# Nanobody recognition of a DUF3168 protein

The target is a DUF3168 domain-containing protein from Sphingomonadaceae.

Target sequence: MSGADVVTGSDIIGALLRGYEPLTRFVPSDRIKAGRLGTTPLPALVITMISSVDRQTLKRGRMVRRTDRISVTVRAESHRDRKFAIRLIRLACADRTGRIAGAERVSVLTAGKGPEVDGPADSFEQAQDFKVSFDEPAF

Starting nanobody, numbered sequentially along the chain: QVQLVESGGGLVQPRGSLRLSCAASGFTDDDYLLSWYRQAPGKEREMVSTIFRGGTVKNYSDSVKGRFTISRDNAKNTVYLHMNSLKPEDTAVYYCNAITSYNNPWGQGTQVTVSS

This is the structural model for those sequences.
């Protein structure tokens, strides 16, 4: 895809998930989706941006501190598959810092888990949320 | 402390079959991910197949799909790799690896040689 003009918290989380080999052994990379799952084979993950907040914290005015709330939802065939996937998602993403997916001064913190819910065709769902903070050029 | 021991490697002719075993000891829970890797001379170690003991997940690399089958016997804490239709390019040292709540051990490996 052309146009990697703006990095998002979803891009950062996606890179972390796909870059953590224990997770991709469990959930192959082609089952880690943005937006919606459709008929993706299980277990699968969907990455959703919940919100984005900009705050200008630098005196020079050329950088904006951005925080995105990102939800990673597991859909799985069993409750134990779902539970293990959530553990791997947390290991991949929690407390990561530095340059990630081209974004600078990244900080990823867990931001709670959603309820364990029934999904389509008796599937098992749960979301793990993250707050992803990073510096973004103002322009 | 989880420990892993592989067995079942050997010399086999092309289109032959072998069964590898990975016996685990020291487990105190039922949830672990066990994977077979292989490393051929001059190549990087690559994932071959994975199985989740606690649930339903089984995955295979594209190079072995349809030829290899991973299975488990939870009573014996043993995971098997059933290798069929073997090819010379399957020649490698095969390792098992586990991801558990406590540690992520590797076995010492077992040699598989498919000679023409």
């Amino acid at each position: 895809m052309s146009g990697a003009d703006v990095v998002t918290g979803s891009d950062i989380i996606g890179a972390l998930l796909r870059g953590y080999e224990p997770l991709t052994r469990f959930v192959p990379s082609d089952r880690i989706k943005a937006g919606r799952l459709g008929t993706t084979p299980l277990p699968a993950l969907v990455i959703t941006m919940i919100s984005s907040v900009d705050r200008q914290t630098l005196k020079r005015g050329r950088m904006v501190r951005r925080t995105d709330r990102i939800s990673v939802t597991v859909r799985a065939e069993s409750h134990r598959d779902r539970k293990f996937a959530i553990r791997l998602i947390r290991l991949a993403c929690a407390d990561r810092t530095g340059r990630i997916a081209g974004a600078e001064r990244v900080s990823v913190l867990t931001a709670g888990k959603g309820p364990e819910v029934d999904g389509p065709a008796d599937s098992f769902e749960q979301a793990q949320d993250f707050k992803v903070s990073f510096d973004e050029p103002a322009f | 402390q989880v420990q892993l021991v592989e067995s079942g490697g050997g010399l086999v002719q092309p289109r032959g079959s072998l069964r590898l075993s990975c016996a685990a000891s020291g487990f105190t829970d039922d949830d672990y991910l066990l994977s077979w890797y292989r490393q051929a001379p001059g190549k990087e170690r690559e994932m071959v197949s994975t199985i989740f003991r606690g649930g339903t997940v089984k995955n295979y690399s594209d190079s072995v799909k349809g030829r290899f089958t991973i299975s488990r016997d939870n009573a014996k804490n043993t995971v098997y790799l059933h290798m069929n239709s073997l090819k010379p390019e399957d020649t490698a040292v095969y390792y098992c690896n586990a991801i558990t709540s406590y540690n992520n051990p590797w076995g010492q490996g077992t040699q598989v040689t498919v000679s023409s």

All structures are computed, and each swap's effect is inferred from the modelled interface rather than measured.

## 1. D31E/T50I/T56S

Binder Asp31 forms a salt bridge with target Arg80, Thr50 rests against target Arg25, and Thr56 hydrogen-bonds to target Glu77 and Asp81. Predicted affinity is much lower, so the starting design remains the running best. No reliable pose emerges, and the loss cannot be traced to one swap.

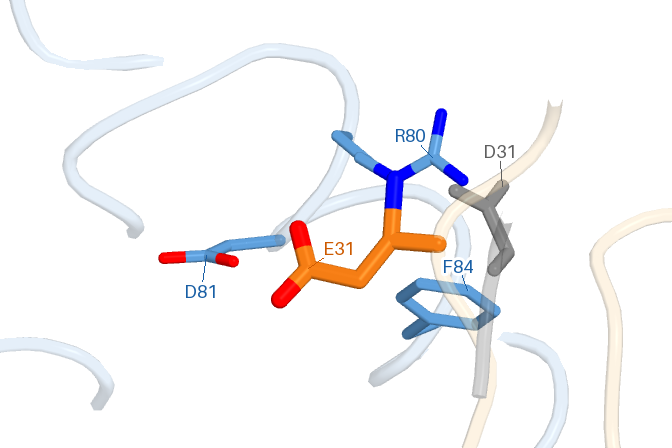
D31E near target Arg80, Asp81 and Phe84, with old side chains gray, new ones orange and target residues blue. Throughout, dashed lines are the polar contacts of just the one model drawn; a bond that most other predictions lack is treated as absent in the text.

## 2. D30Y/F52Y/V57T

Binder Asp30 grazes target Arg80. In CDR2, Phe52 lies against target Phe26, Arg80, Asp81 and Phe84, and Val57 against target Phe26 and Pro43.

Predicted affinity increases, and all three swaps carry forward. Binder Tyr30 finds no steady partner, while Tyr52 and Thr57 preserve the packing. Thr57, shaped like valine but bearing a hydroxyl, adds side-chain and backbone hydrogen bonds to target Asp81. These may explain the gain, along with a new salt bridge from binder Asp31 to target Arg87.

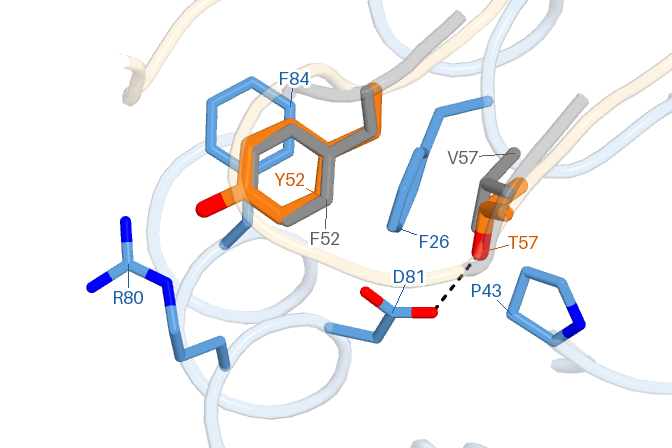
F52Y/V57T with target Phe26, Pro43, Arg80, Asp81 and Phe84.

## 3. Y30D/T100D/S101F

Binder Tyr30 and Thr100 have no steady contacts, and Ser101 in CDR3 hydrogen-bonds to target Arg87.

This design is predicted to bind more tightly and becomes the running best. Binder Phe101 covers target Phe84, Arg87, Leu88 and Leu91, a largely nonpolar helical patch suited to an aromatic ring. The restored Asp30 pairs with target Arg80, while Asp100 stays unengaged. Both the packing and the charge pair plausibly help.

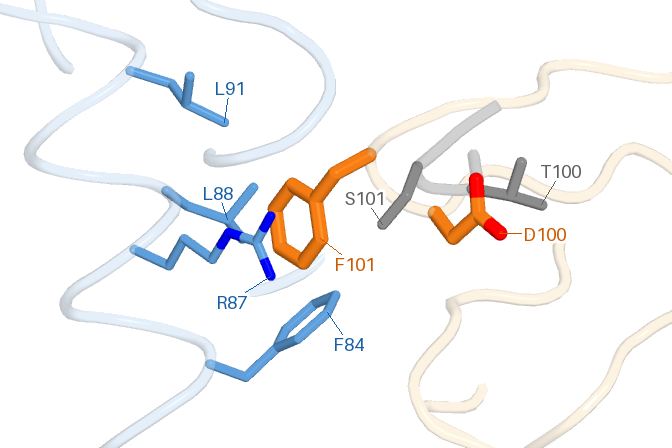
S101F/T100D with target Phe84, Arg87, Leu88 and Leu91.

## 4. Y52F/T56S/F101P

Binder Tyr52 sits between target Phe26, Arg80, Asp81 and Phe84, Thr56 bonds to target Glu77 and Asp81, and Phe101 covers the helical patch.

Predicted affinity decreases, and the swaps are dropped. Binder Pro101 reaches only target Arg87 and Leu91, Ser56 loses target Glu77, and both Phe52 and Asp30 lose target Arg80. The smaller side chains probably leave too much surface uncovered.

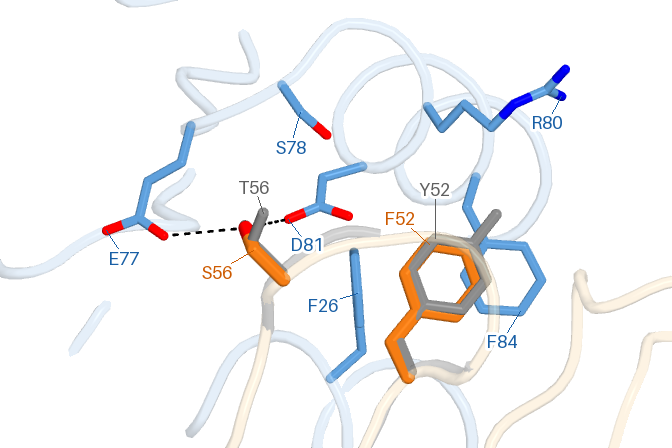
Y52F/T56S with target Phe26, Glu77, Arg80, Asp81 and Phe84.

## 5. G55R/T57S/Y102R

Binder Gly55 brushes target Ser78 and Asp81, Thr57 packs and hydrogen-bonds nearby, and Tyr102 skims target Arg87.

Predicted affinity is far lower than for design 3. The pose shifts, binder Ser57 loses steady contact, and Arg55 hardly engages, although Arg102 makes a backbone hydrogen bond to target Arg87. Lost CDR2 anchoring and added positive charge near the target's arginines are both possible causes.

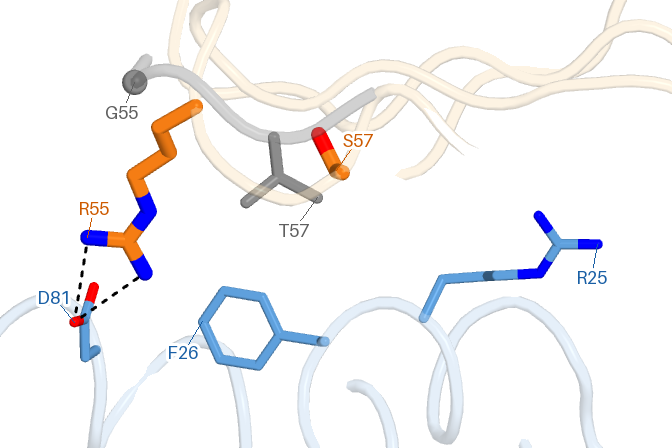
T57S/G55R, with the binders superposed, near target Arg25, Phe26 and Asp81.

## 6. R53M/I99K/Y102D

Binder Arg53 has no steady partner, Ile99 leans on target Pro22, and Tyr102 only skims target Arg87.

Predicted affinity is higher, making this the running best. Binder Lys99 keeps the contact with target Pro22, Met53 and Asp102 make no lasting contacts, and Tyr52 gains a hydrogen bond to target Arg80. The swapped residues' own contacts do not explain the gain, though a more negative binder may suit this arginine-rich site.

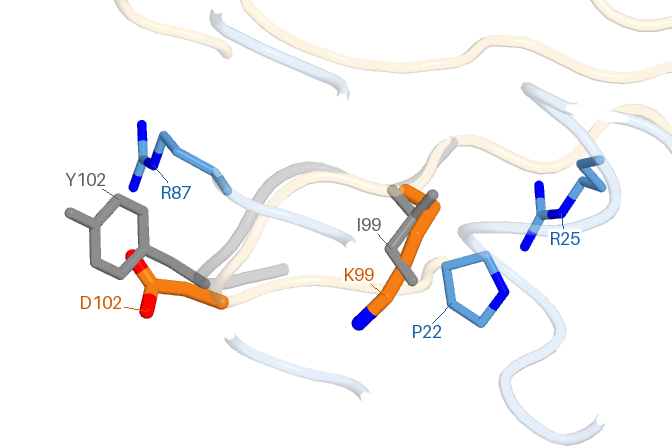
I99K/Y102D with target Pro22, Arg25 and Arg87.

## 7. D31W/L33W/G55R

In CDR1, binder Asp31 bridges target Arg80 and Arg87, and Leu33 touches target Phe26 and Phe84. Binder Gly55 lies at the edge of the site.

The design is predicted to bind much more weakly, and design 6 stands. No dependable pose is found. Tryptophan cannot replace the salt bridges, and the larger side chains may crowd the interface.

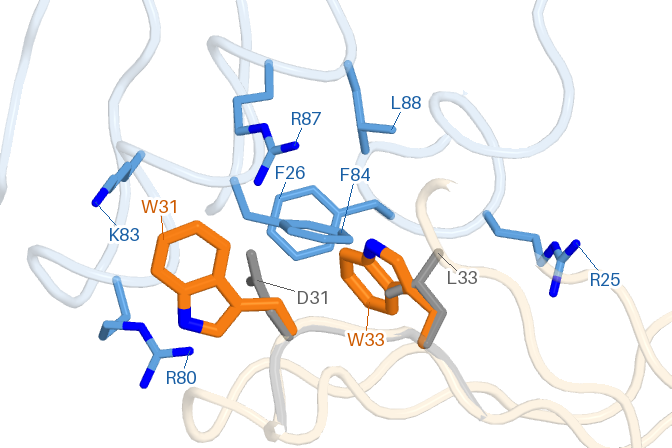
D31W/L33W, superposed on the earlier pose, with target Phe26, Arg80, Phe84 and Arg87.

## 8. Y52F/T56S/K99A

Binder Tyr52 now hydrogen-bonds to target Arg80, Thr56 links target Glu77 and Asp81, and Lys99 rests on target Pro22.

Predicted affinity is lower, so design 6 is kept. Binder Phe52 retains the packing without the hydrogen bond, Ser56 again loses target Glu77, and Ala99 falls short of target Pro22. Small losses probably add up.

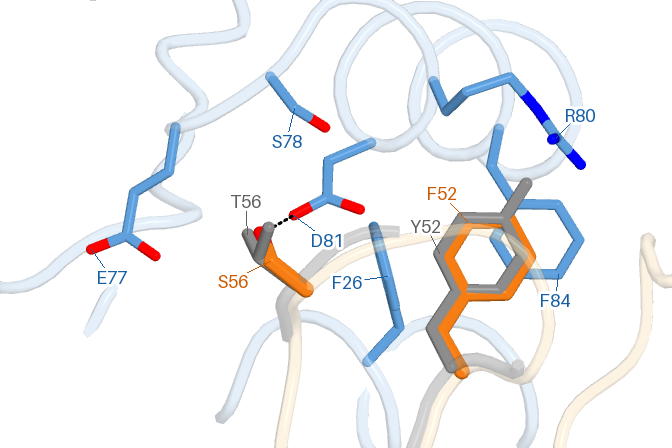
Y52F/T56S with target Phe26, Glu77, Arg80, Asp81 and Phe84.

## 9. L33I/Y52S/G54V

Binder Leu33 and Tyr52 both contact target Phe26 and Phe84, while the Gly54 backbone bonds to target Arg80. Predicted affinity decreases sharply from design 6, and the pose is uncertain. Serine removes the central ring, and valine may strain a turn that favors glycine.

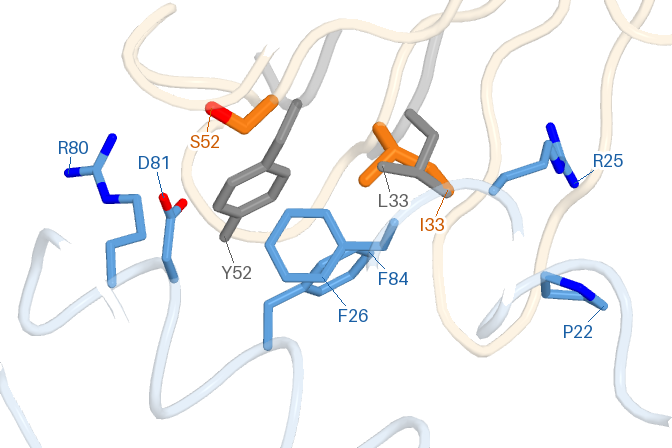
L33I/Y52S with target Phe26, Arg80, Asp81 and Phe84.

## 10. S35R/N59S/N97F

Binder Ser35 and Asn97 hydrogen-bond to target Arg25. Binder Asn59 bonds to target Arg31 and to the backbone of target Arg25 and Phe26.

Much weaker binding is predicted than for design 6, with no settled pose. The swaps likely dismantle the polar network around target Arg25 and place a like charge beside it.

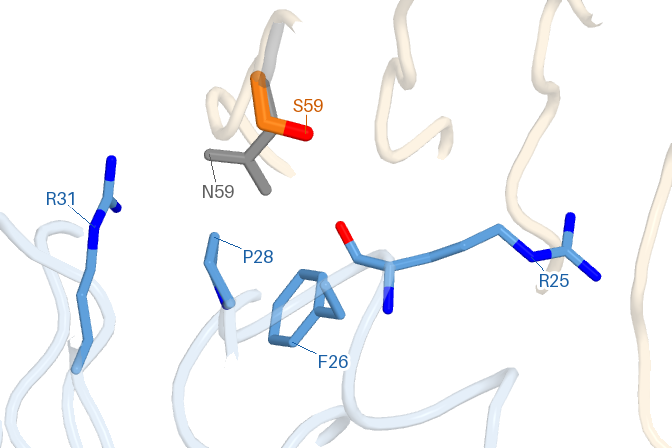
N59S, superposed on the earlier pose, with target Arg25, Phe26, Pro28 and Arg31.

## 11. D31E/Y52I/N59S

Binder Asp31 holds target Arg80 and Arg87, Tyr52 packs between the target's phenylalanines, and Asn59 bonds to the target backbone.

Predicted affinity falls far below the running best, and the binder cannot be placed reliably. D31E also appears in design 1, hinting that side-chain length matters alongside charge, but losing the ring or the amide could equally be responsible.

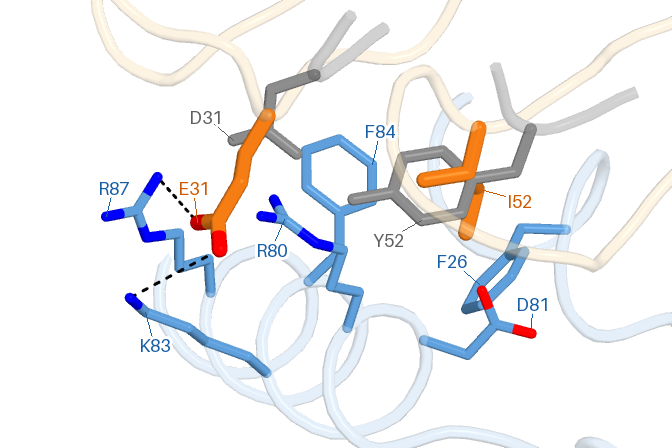
Y52I/D31E with target Phe26, Arg80, Phe84 and Arg87.

## 12. T50K/T57I/F101V

Binder Thr50 touches target Arg25, Thr57 bonds to target Asp81, and Phe101 covers the helical patch.

Relative to design 6, predicted affinity is much lower. The binder adopts a different pose, with Lys50 pairing with target Asp95, Ile57 touching target Leu109, and Val101 grazing target Thr97 and Gly98. Repulsion from target Arg25 and weakened anchors may disfavor the original site.

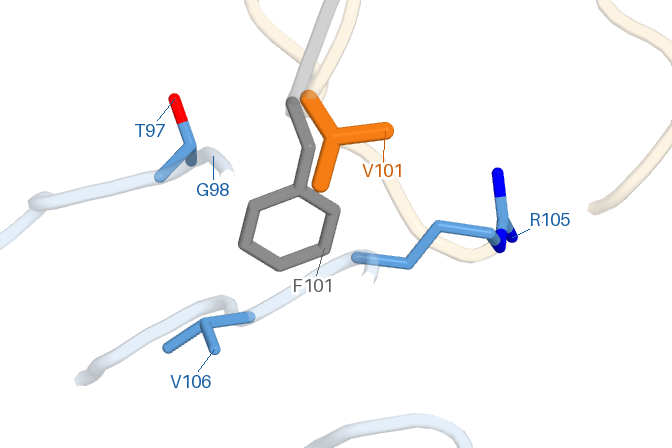
F101V, with the binders superposed, near target Thr97, Gly98, Arg105 and Val106.

## 13. L33V/Y52H/G54N

Binder Leu33 and Tyr52 share target Phe26 and Phe84, and the Gly54 backbone meets target Arg80. This design is predicted to bind far more weakly than the running best and yields no trustworthy pose. Valine and histidine may supply too little nonpolar surface, or asparagine may disturb the turn.

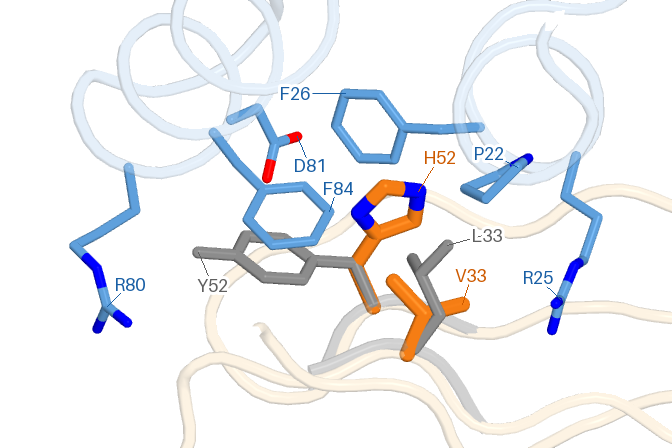
Y52H/L33V, superposed on the earlier pose, with target Phe26, Arg80, Asp81 and Phe84.

## 14. S35G/Y52F/N97R

Binder Ser35 and Asn97 hydrogen-bond to target Arg25, and Tyr52 to target Arg80.

Predicted affinity decreases greatly from design 6. All three bonds disappear, although binder Phe52 keeps its packing and Arg97 forms a salt bridge with target Glu21. The new charge pair apparently cannot repay these losses.

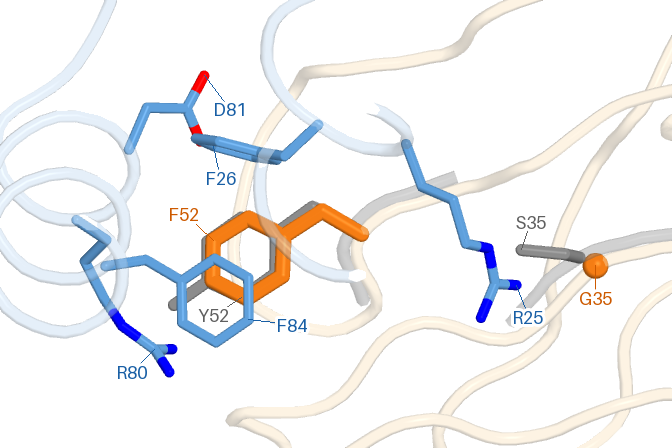
Y52F/S35G with target Arg25, Phe26, Arg80, Asp81 and Phe84.

## 15. D30E/Y32N/G55K

Binder Asp30 pairs with target Arg80, Tyr32 brushes target Phe84, and Gly55 lightly touches target Ser78, Arg80 and Asp81.

Predicted affinity is well below that of the running best, and no clear pose forms. Lysine may be unwelcome beside target Arg80, and the other swaps may reshape CDR1.

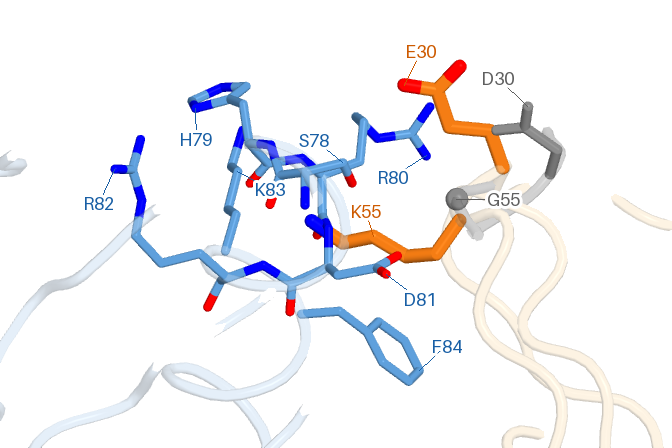
G55K/D30E, superposed on the earlier pose, with target Ser78, Arg80, Asp81 and Phe84.

## 16. L33Y/G54E/F101Q

Binder Leu33 and Phe101 both pack against target Phe84, while Gly54 bonds to target Arg80 through its backbone. Against design 6, predicted affinity drops steeply, leaving the pose unresolved. Tyrosine may be too large, glutamate may distort the turn, and glutamine is a poor match for the target's leucines.

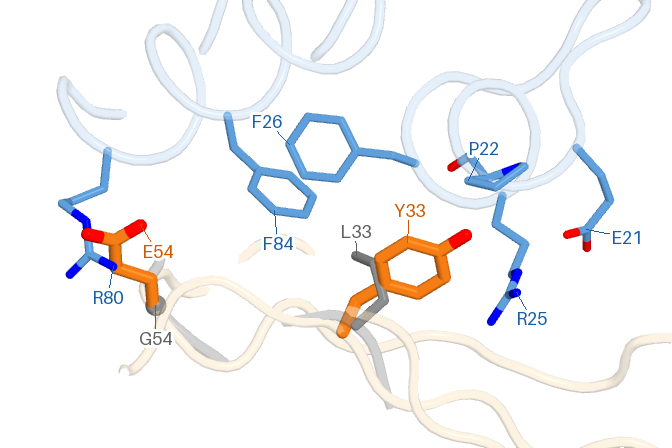
L33Y/G54E, superposed on the earlier pose, with target Arg25, Phe26, Arg80 and Phe84.

## 17. S35K/G55N/F101G

Binder Ser35 bonds to target Arg25, Gly55 skirts target Asp81, and Phe101 covers the helical patch. The design is predicted to bind much more weakly than the running best and has no convincing pose. Lysine probably repels target Arg25, while glycine leaves the patch bare.

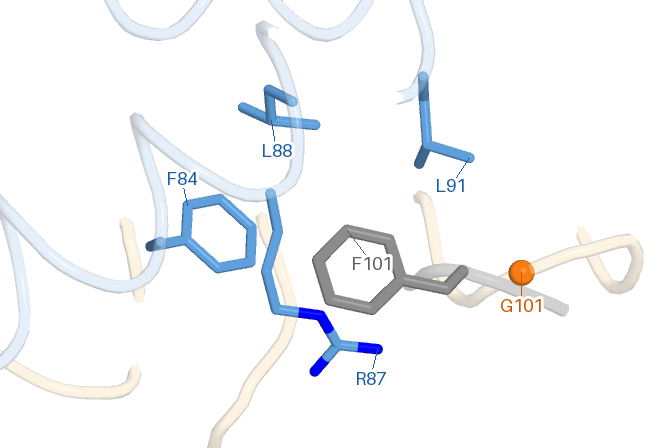
F101G, superposed on the earlier pose, with target Phe84, Arg87, Leu88 and Leu91.

## What the target wants

Design 6 is the best overall, with a confidently modelled interface and far higher predicted affinity than the start. It carries F52Y/R53M/V57T/I99K/T100D/S101F/Y102D.

Final sequence: QVQLVESGGGLVQPRGSLRLSCAASGFTDDDYLLSWYRQAPGKEREMVSTIYMGGTTKNYSDSVKGRFTISRDNAKNTVYLHMNSLKPEDTAVYYCNAKDFDNNPWGQGTQVTVSS

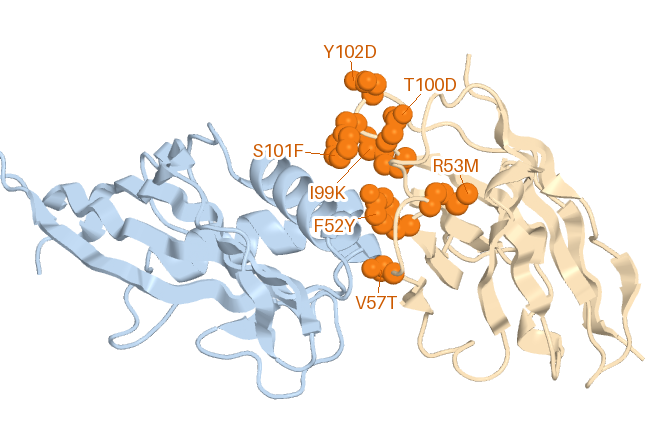
The final complex, with the target pale blue, the binder pale orange and side chains that differ from the start as orange spheres.

The predictions favor nonpolar packing ringed by short polar side chains. Binder Leu33 and Tyr52 cover target Phe26 and Phe84, and the large ring of Phe101 extends this to target Leu88 and Leu91. Aspartates at binder positions 30 and 31 meet target Arg80, with Asp31 also reaching target Arg87. Threonines at 56 and 57 supply hydrogen bonds to target Asp81, and Thr56 also to target Glu77. Binder Ser35, Tyr37, Asn59 and Asn97 provide neutral hydrogen-bonding partners for target Arg25.

The predictions disfavor shrinking the binder's aromatic residues at 52 and 101, replacing its glycines at 54 and 55, or adding positive charge at 35, 50 or 97, beside target Arg25. Because the swaps come in groups, these preferences are inferences from combinations rather than the effects of single residues.